Side-chain preferences of a nanobody against a sigma 54 modulation protein

A glutamine on an exposed strand distinguished this site on the sigma 54 modulation/S30EA-like ribosomal protein from Comamonadaceae. In the starting design, it met the nanobody through both its side chain and its backbone, and it touched CDR1 as well as CDR3. All structures and binding effects described here were computed, and none was measured.

Target sequence: MQVQVQTDDHIQGGESLIQWAQQEATTKLARFRDYLTRVEIFFSDTNAGKGGANDKRCVIEARPANHQPLSAQADASKVADAFAAALEKIMRVVGDDQERHRAKQGHETIRTPDGRVPGR

Starting nanobody sequence: QVQLQESGGGLVQPGGSLRLSCAASGFTLNFNQMSWVRQAPGEGREWVSSISVIIDRPYYADSVKGRFTIARDNVKNTLYLLMDSLKSDDTAVYYCARQNEQDPDEESWGQGTQVTVSS

Folding the sequences together gives this model.
């Protein structure tokens, strides 16, 4: 599961914000690491740096293998709060999607009896 | 009231092209993930393409990459699917779908438009 973070020109925090968000998303989404191939996190300032309440936005896109990308977003006064809120939303969206796809696929027998995938 | 209305479906020969439209009302396309999903007879729904309108980055299923293009017009509040090089396997009812990225429990679906690709 790859995690990438992007910011617009008006978001402060630089490399520290990027590394922190990557670690938090990796930790919180760890239970989905075999379901998701990619997670992208986008921070923006909705007022282009001019200030105001709830002017920080976080959009999170989570990409399952061979499935529709999933996304959620939140606005807050601080980047960390927008991230935390968006992360909670995307965890629920991914969980619901995973449950839906398990029900549709039924019982696949591709896994070996020992639960390991042989080297290919 | 949120409504999605698809149009532009029809009968087309293999190799042909169609442009599907999805007129949205009751919300603006911003802050939503917009998607095209299709359903062939006797099959489940298959995701075709999505765009998160804020990020403005399109995504496609492997089966349609290079042939289909998702696009939007925020002024007309309309989503498009440009379909080129159509194949018989593309025959399905095509649905426009919306998921509210700030309230993911809120999903909306159109009634669908039929696309038939036959010789």
């Amino acid at each position: 599961m790859q995690v990438q973070v992007q910011t617009d020109d008006h978001i402060q925090g630089g490399e520290s914000l990027i590394q922190w968000a990557q670690q938090e998303a990796t930790t919180k989404l760890a239970r989905f690491r075999d379901y998701l191939t990619r997670v992208e996190i986008f921070f923006s300032d909705t007022n282009a740096g001019k200030g105001g309440a709830n002017d920080k936005r976080c959009v999170i896109e989570a990409r399952p293998a061979n499935h529709q990308p999933l996304s959620a977003q939140a606005d807050a006064s601080k980047v960390a709060d927008a991230f935390a809120a968006a992360l909670e939303k995307i965890m629920r969206v991914v969980g619901d999607d995973q449950e839906r796809h398990r029900a549709k696929q039924g019982h696949e027998t591709i896994r070996t009896p020992d639960g390991r995938v042989p080297g290919r | 009231q949120v409504q999605l209305q698809e149009s532009g479906g029809g009968l087309v020969q293999p190799g042909g092209s169609l442009r599907l439209s999805c007129a949205a009302s009751g919300f603006t396309l911003n802050f939503n993930q917009m998607s095209w999903v299709r359903q062939a007879p006797g099959e489940g729904r298959e995701w075709v393409s999505s765009i998160s309108v804020i990020i403005d980055r399109p995504y496609y299923a492997d089966s349609v990459k290079g042939r289909f293009t998702i696009a939007r017009d925020n002024v007309k509040n309309t989503l498009y699917l440009l379909m080129d090089s159509l194949k018989s396997d593309d025959t399905a009812v095509y649905y426009c779908a919306r998921q509210n990225e700030q309230d993911p429990d809120e999903e909306s679906w159109g009634q669908g438009t039929q696309v038939t690709v036959s010789s």

Residues were numbered sequentially along each chain, without an antibody numbering scheme. Each step made one substitution in the parent sequence, the best design up to that point.

The first step, F31I, replaced a CDR1 phenylalanine that rested against target R57 and that glutamine, Q73. The substitution was predicted to destabilize the complex, and the variant could not be placed reliably on the target. Isoleucine has neither an aromatic face nor a charge to offer an arginine, which may have made it a poor partner.

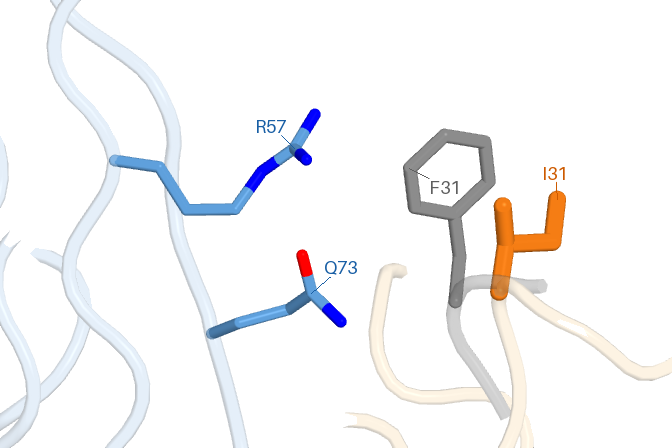
F31I overlaid on the parent pose near target R57 and Q73, with the old side chain gray, the new one orange and target residues blue. In every panel, a dashed line is a polar contact in that particular model; the text goes by what most predictions agree on, which may be fewer bonds.

E107R reversed the charge of a CDR3 residue that had no consistent contact with the target. It was expected to reduce affinity. No dependable binding geometry emerged, and the parent's contacts did not explain the loss.

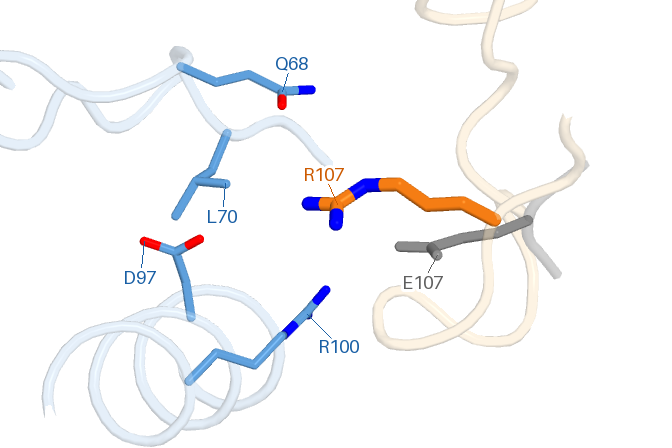
E107R overlaid on the parent pose, with target Q68, L70, D97 and R100.

Y59F removed the hydroxyl from a CDR2 tyrosine that hydrogen-bonded to target E40 and E61 and lay against E61, R63 and P69. This was predicted to destabilize the complex and left the binding mode uncertain. In this parent, the hydroxyl's bonds to the glutamates probably helped to position the nanobody.

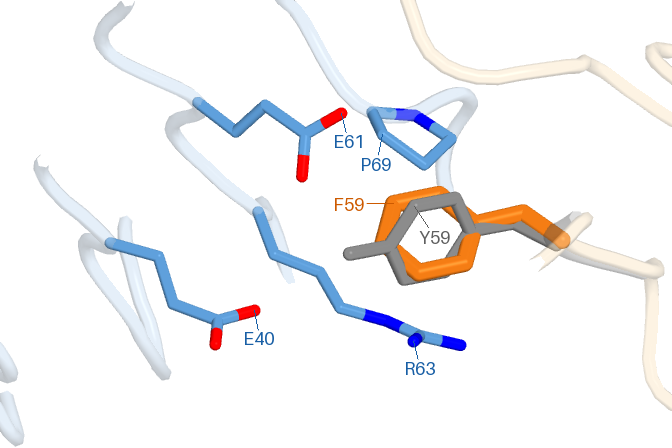
Y59F overlaid on the parent pose, with target E40, E61, R63 and P69.

In CDR3, P104M exchanged a proline that touched V93, on a target helix, for a flexible methionine. A reduction in affinity was expected, and the new contacts could not be assigned with confidence. Since methionine is also nonpolar, proline's compact shape or backbone restraint may have been what mattered.

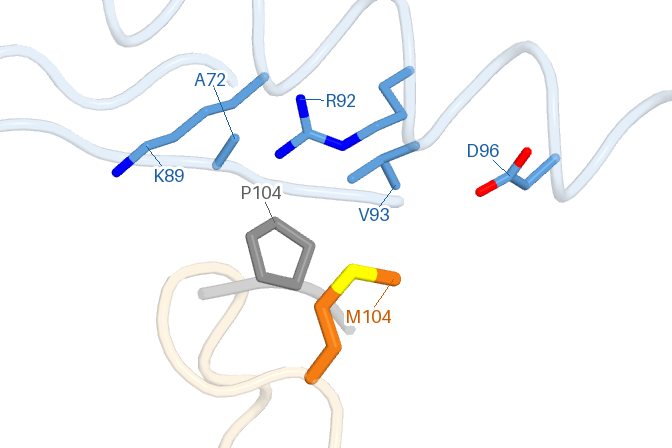
P104M with target K89, R92, V93 and D96.

Q102L altered a CDR3 glutamine that hydrogen-bonded to target Q73 and D75 and, through its backbone, to K89. Leucine was predicted to destabilize the complex, and no clear pose was obtained. Its side chain cannot form hydrogen bonds, so it probably suited this polar patch less well.

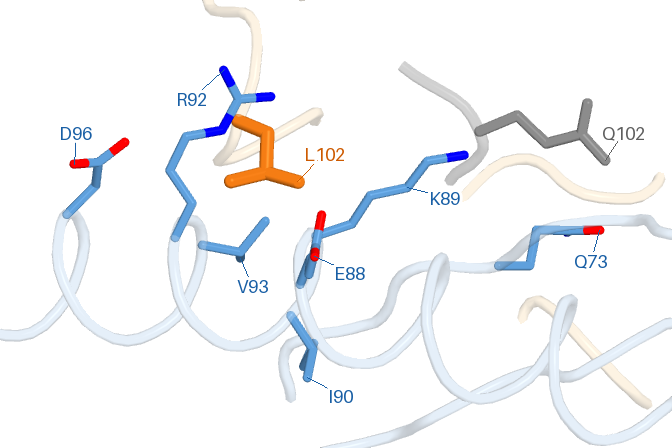
Q102L overlaid on the parent pose, with target Q73, K89, R92 and V93.

D105Y replaced a CDR3 aspartate that formed a salt bridge with target R92 while lying close to the like charge of D96. The substitution was expected to reduce affinity. The variant's orientation was uncertain, but losing the salt bridge plausibly cost more than was gained by relieving repulsion.

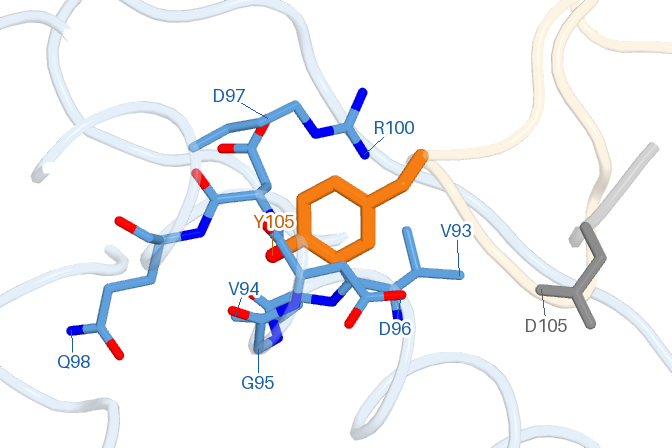
D105Y overlaid on the parent pose, with target V93, D96, D97 and R100.

D105P exchanged the same partner of target R92 for a proline. It too was predicted to destabilize the complex, with no trustworthy placement. Proline removed the charge and may also have constrained the loop awkwardly beside the nanobody's own P104.

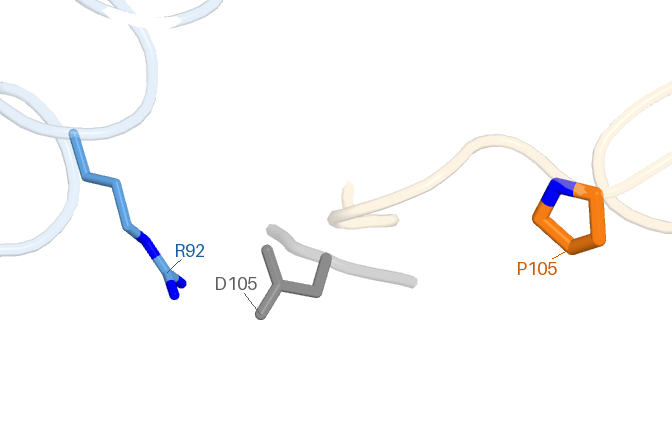
D105P overlaid on the parent pose, with target R92.

D105W put a broad indole ring in place of that salt-bridging aspartate. Affinity was again expected to fall, and the contacts remained unresolved. Tyrosine, proline and tryptophan differ in shape but all lack a negative charge, making the lost pairing with target R92 the simplest shared explanation.

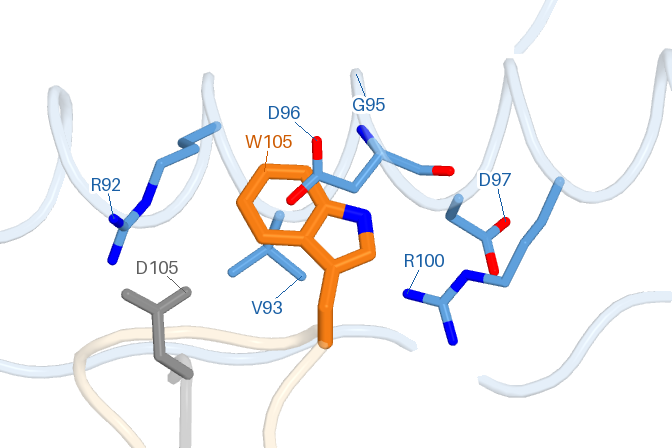
D105W overlaid on the parent pose, with target R92, V93, D96 and R100.

E101Y changed a CDR3 glutamate that ran along target S71, A72 and Q73, hydrogen-bonding to S71 and Q73 and pairing backbone to backbone with the latter. Destabilization of the complex was predicted, and the nanobody took up no well-defined position. A bulky ring may have been unable to reproduce this close polar fit against the strand.

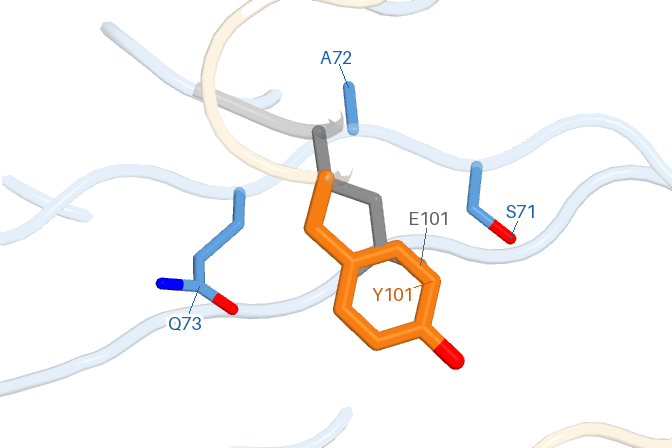
E101Y with target S71, A72 and Q73.

P104E introduced an acid where the CDR3 proline had leaned on target V93. It was expected to reduce affinity and gave no reliable model of the interface. A carboxylate is a poor match for valine, but the similar result with methionine suggested that losing the proline itself contributed.

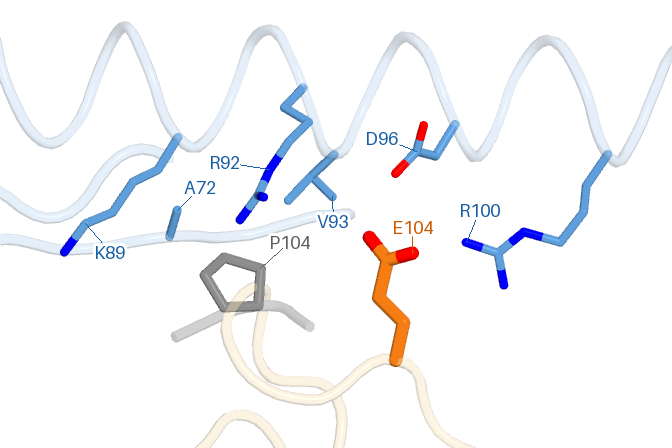
P104E overlaid on the parent pose, with target K89, R92, V93 and D96.

Q99R lengthened and charged a CDR3 residue that had only grazed target S71 and V93. The substitution was predicted to stabilize the complex, and the variant became the parent sequence. R99 lay near the like charge of target R100, so its own contacts did not explain the gain. Elsewhere, nanobody S50 acquired a hydrogen bond to target Q68, suggesting an indirect effect on how the nanobody was seated.

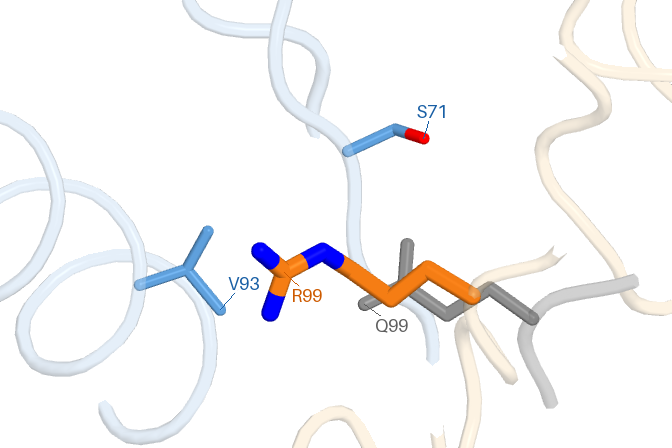
Q99R with target S71 and V93.

R99K kept the positive charge near target R100 but carried it on a lysine. This was expected to reduce affinity sharply, and R99 was retained. The lysine variant had no convincing pose. Charge alone was apparently insufficient, and arginine's flat guanidinium group, with its richer hydrogen bonding, may have supported the shape of the loop.

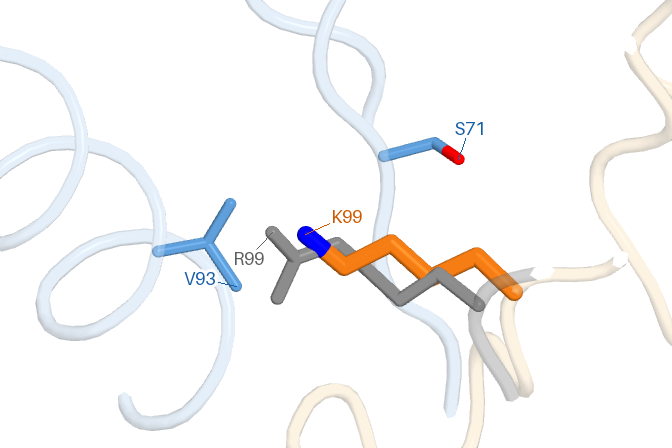
R99K with target S71 and V93.

I55R replaced a CDR2 isoleucine that sat against F42, V59 and E61 on the target's strands. The substitution was expected to enhance affinity and was carried forward with Q99R. The pose shifted, and R55 hydrogen-bonded to target Q6. Nanobody S52 gained a hydrogen bond to target E61, while nanobody I54 settled against target E40 and F42. In exchange, nanobody F31 left target R57, and the bond from S50 to target Q68 disappeared. The benefit probably arose because arginine reached a new polar partner while its neighbour took over some of the nonpolar packing.

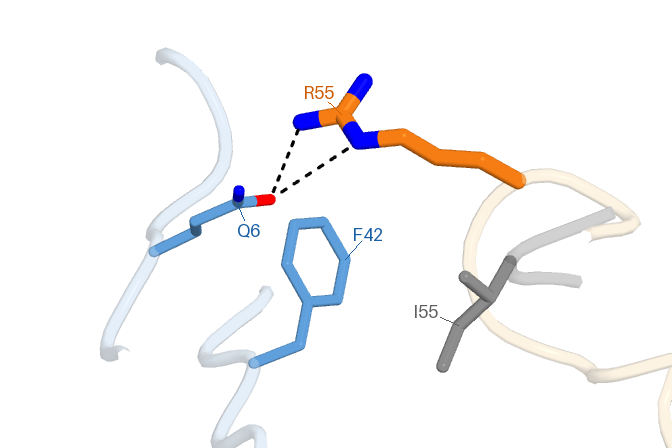
I55R with target Q6 and F42, the previous nanobody overlaid on the new pose.

Q102E converted the CDR3 amide that hydrogen-bonded to target Q73 and D75 into an acid of nearly the same shape. It was predicted to destabilize the complex greatly. E102 kept its contacts with target Q73 and K89 but now faced D75 as a like charge, with no hydrogen bond, and nanobody E101 lost a hydrogen bond to Q73. Repulsion between the carboxylates seemed the likely cause, disturbing the adjacent contact as well.

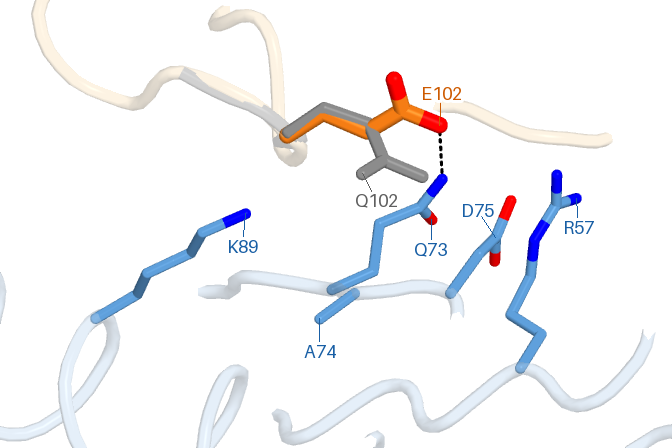
Q102E with target Q73, D75 and K89.

In CDR1, Q33D replaced a glutamine that hydrogen-bonded to the backbone of target P69. A large reduction in affinity was expected, and the variant's binding geometry could not be established. Aspartate is shorter and cannot donate a hydrogen bond to a backbone carbonyl, and its charge may also have been unwelcome near target E61.

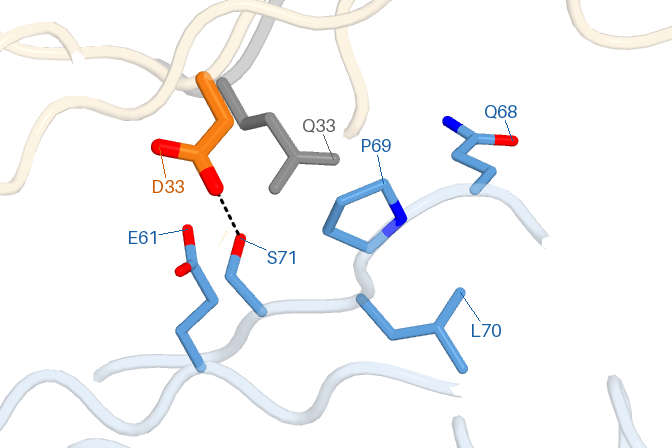
Q33D with target E61, Q68, P69 and S71.

F31D placed an aspartate at the CDR1 position where phenylalanine, in this parent, only brushed target Q73. The substitution was predicted to stabilize the complex and entered the parent sequence. With a shift in pose, D31 formed a salt bridge with target R57 and a backbone hydrogen bond to Q73. Nanobody Q33 came against target S71, and the nanobody's own R57 moved away from the like charge of target R38, although Q102 lost its bond to target D75. Pairing with the target arginine probably explained why aspartate helped where isoleucine, in an earlier parent, had not.

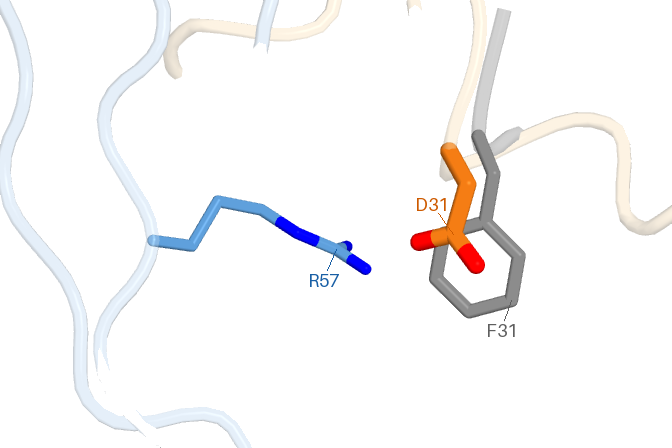
F31D with target R57.

Y59F was then made in this parent, where the tyrosine still lay against target E61, R63 and P69 but hydrogen-bonded only to E61. Predicted affinity was essentially unchanged, and the parent sequence was kept. F59 preserved the ring contacts without the hydrogen bond, while nanobody Q33 lost its contact with target S71. The hydroxyl may have mattered less than before because it no longer engaged target E40, or because other contacts now held the nanobody in place.

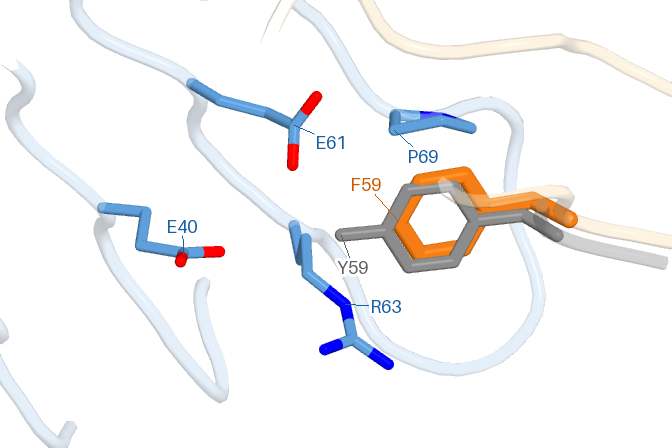
Y59F with target E40, E61, R63 and P69.

The best design in the series therefore combined F31D, I55R and Q99R. Together, these substitutions were predicted to stabilize the complex greatly relative to the start, and the interface was modelled with confidence.

Final nanobody sequence: QVQLQESGGGLVQPGGSLRLSCAASGFTLNDNQMSWVRQAPGEGREWVSSISVIRDRPYYADSVKGRFTIARDNVKNTLYLLMDSLKSDDTAVYYCARRNEQDPDEESWGQGTQVTVSS

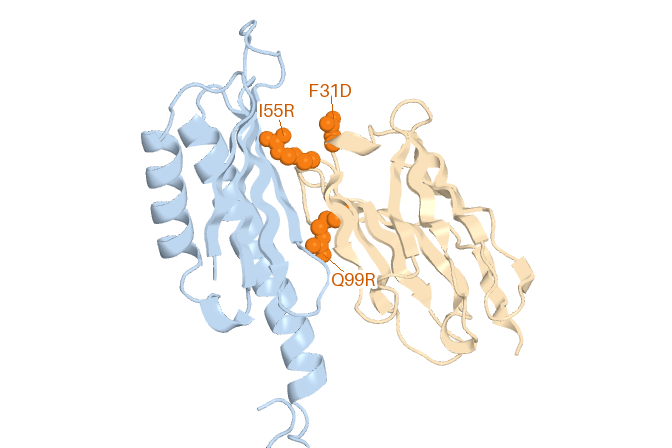
The whole final complex, with the target pale blue, the nanobody pale orange and the side chains that differ from the start as orange spheres.

Overall, the predictions favored a binder that surrounded target Q73 with polar groups and met target R57 and R92 with acids. On the nanobody, this meant glutamate at 101, a neutral amide at 102, and aspartates at 31 and 105. They also favored proline at 104 against the target helix, glutamine at 33 for the backbone of target P69, and arginine at 99, for reasons the contacts left unclear. In CDR2, the preferred arrangement had arginine at 55 reaching target Q6 and an aromatic ring at 59, whose hydroxyl was dispensable in the final design but not the starting one. Nanobody W47, I54 and R57 also lined the interface but were never varied.

The predictions disfavored acids at nanobody positions 33 and 102, hydrophobic replacements for the polar residues at 101, 102 and 105, and loss of the proline at 104. Isoleucine at 31, lysine at 99 and arginine at 107 were also expected to reduce affinity. Added negative charge was favored only where it found a positive partner on the target.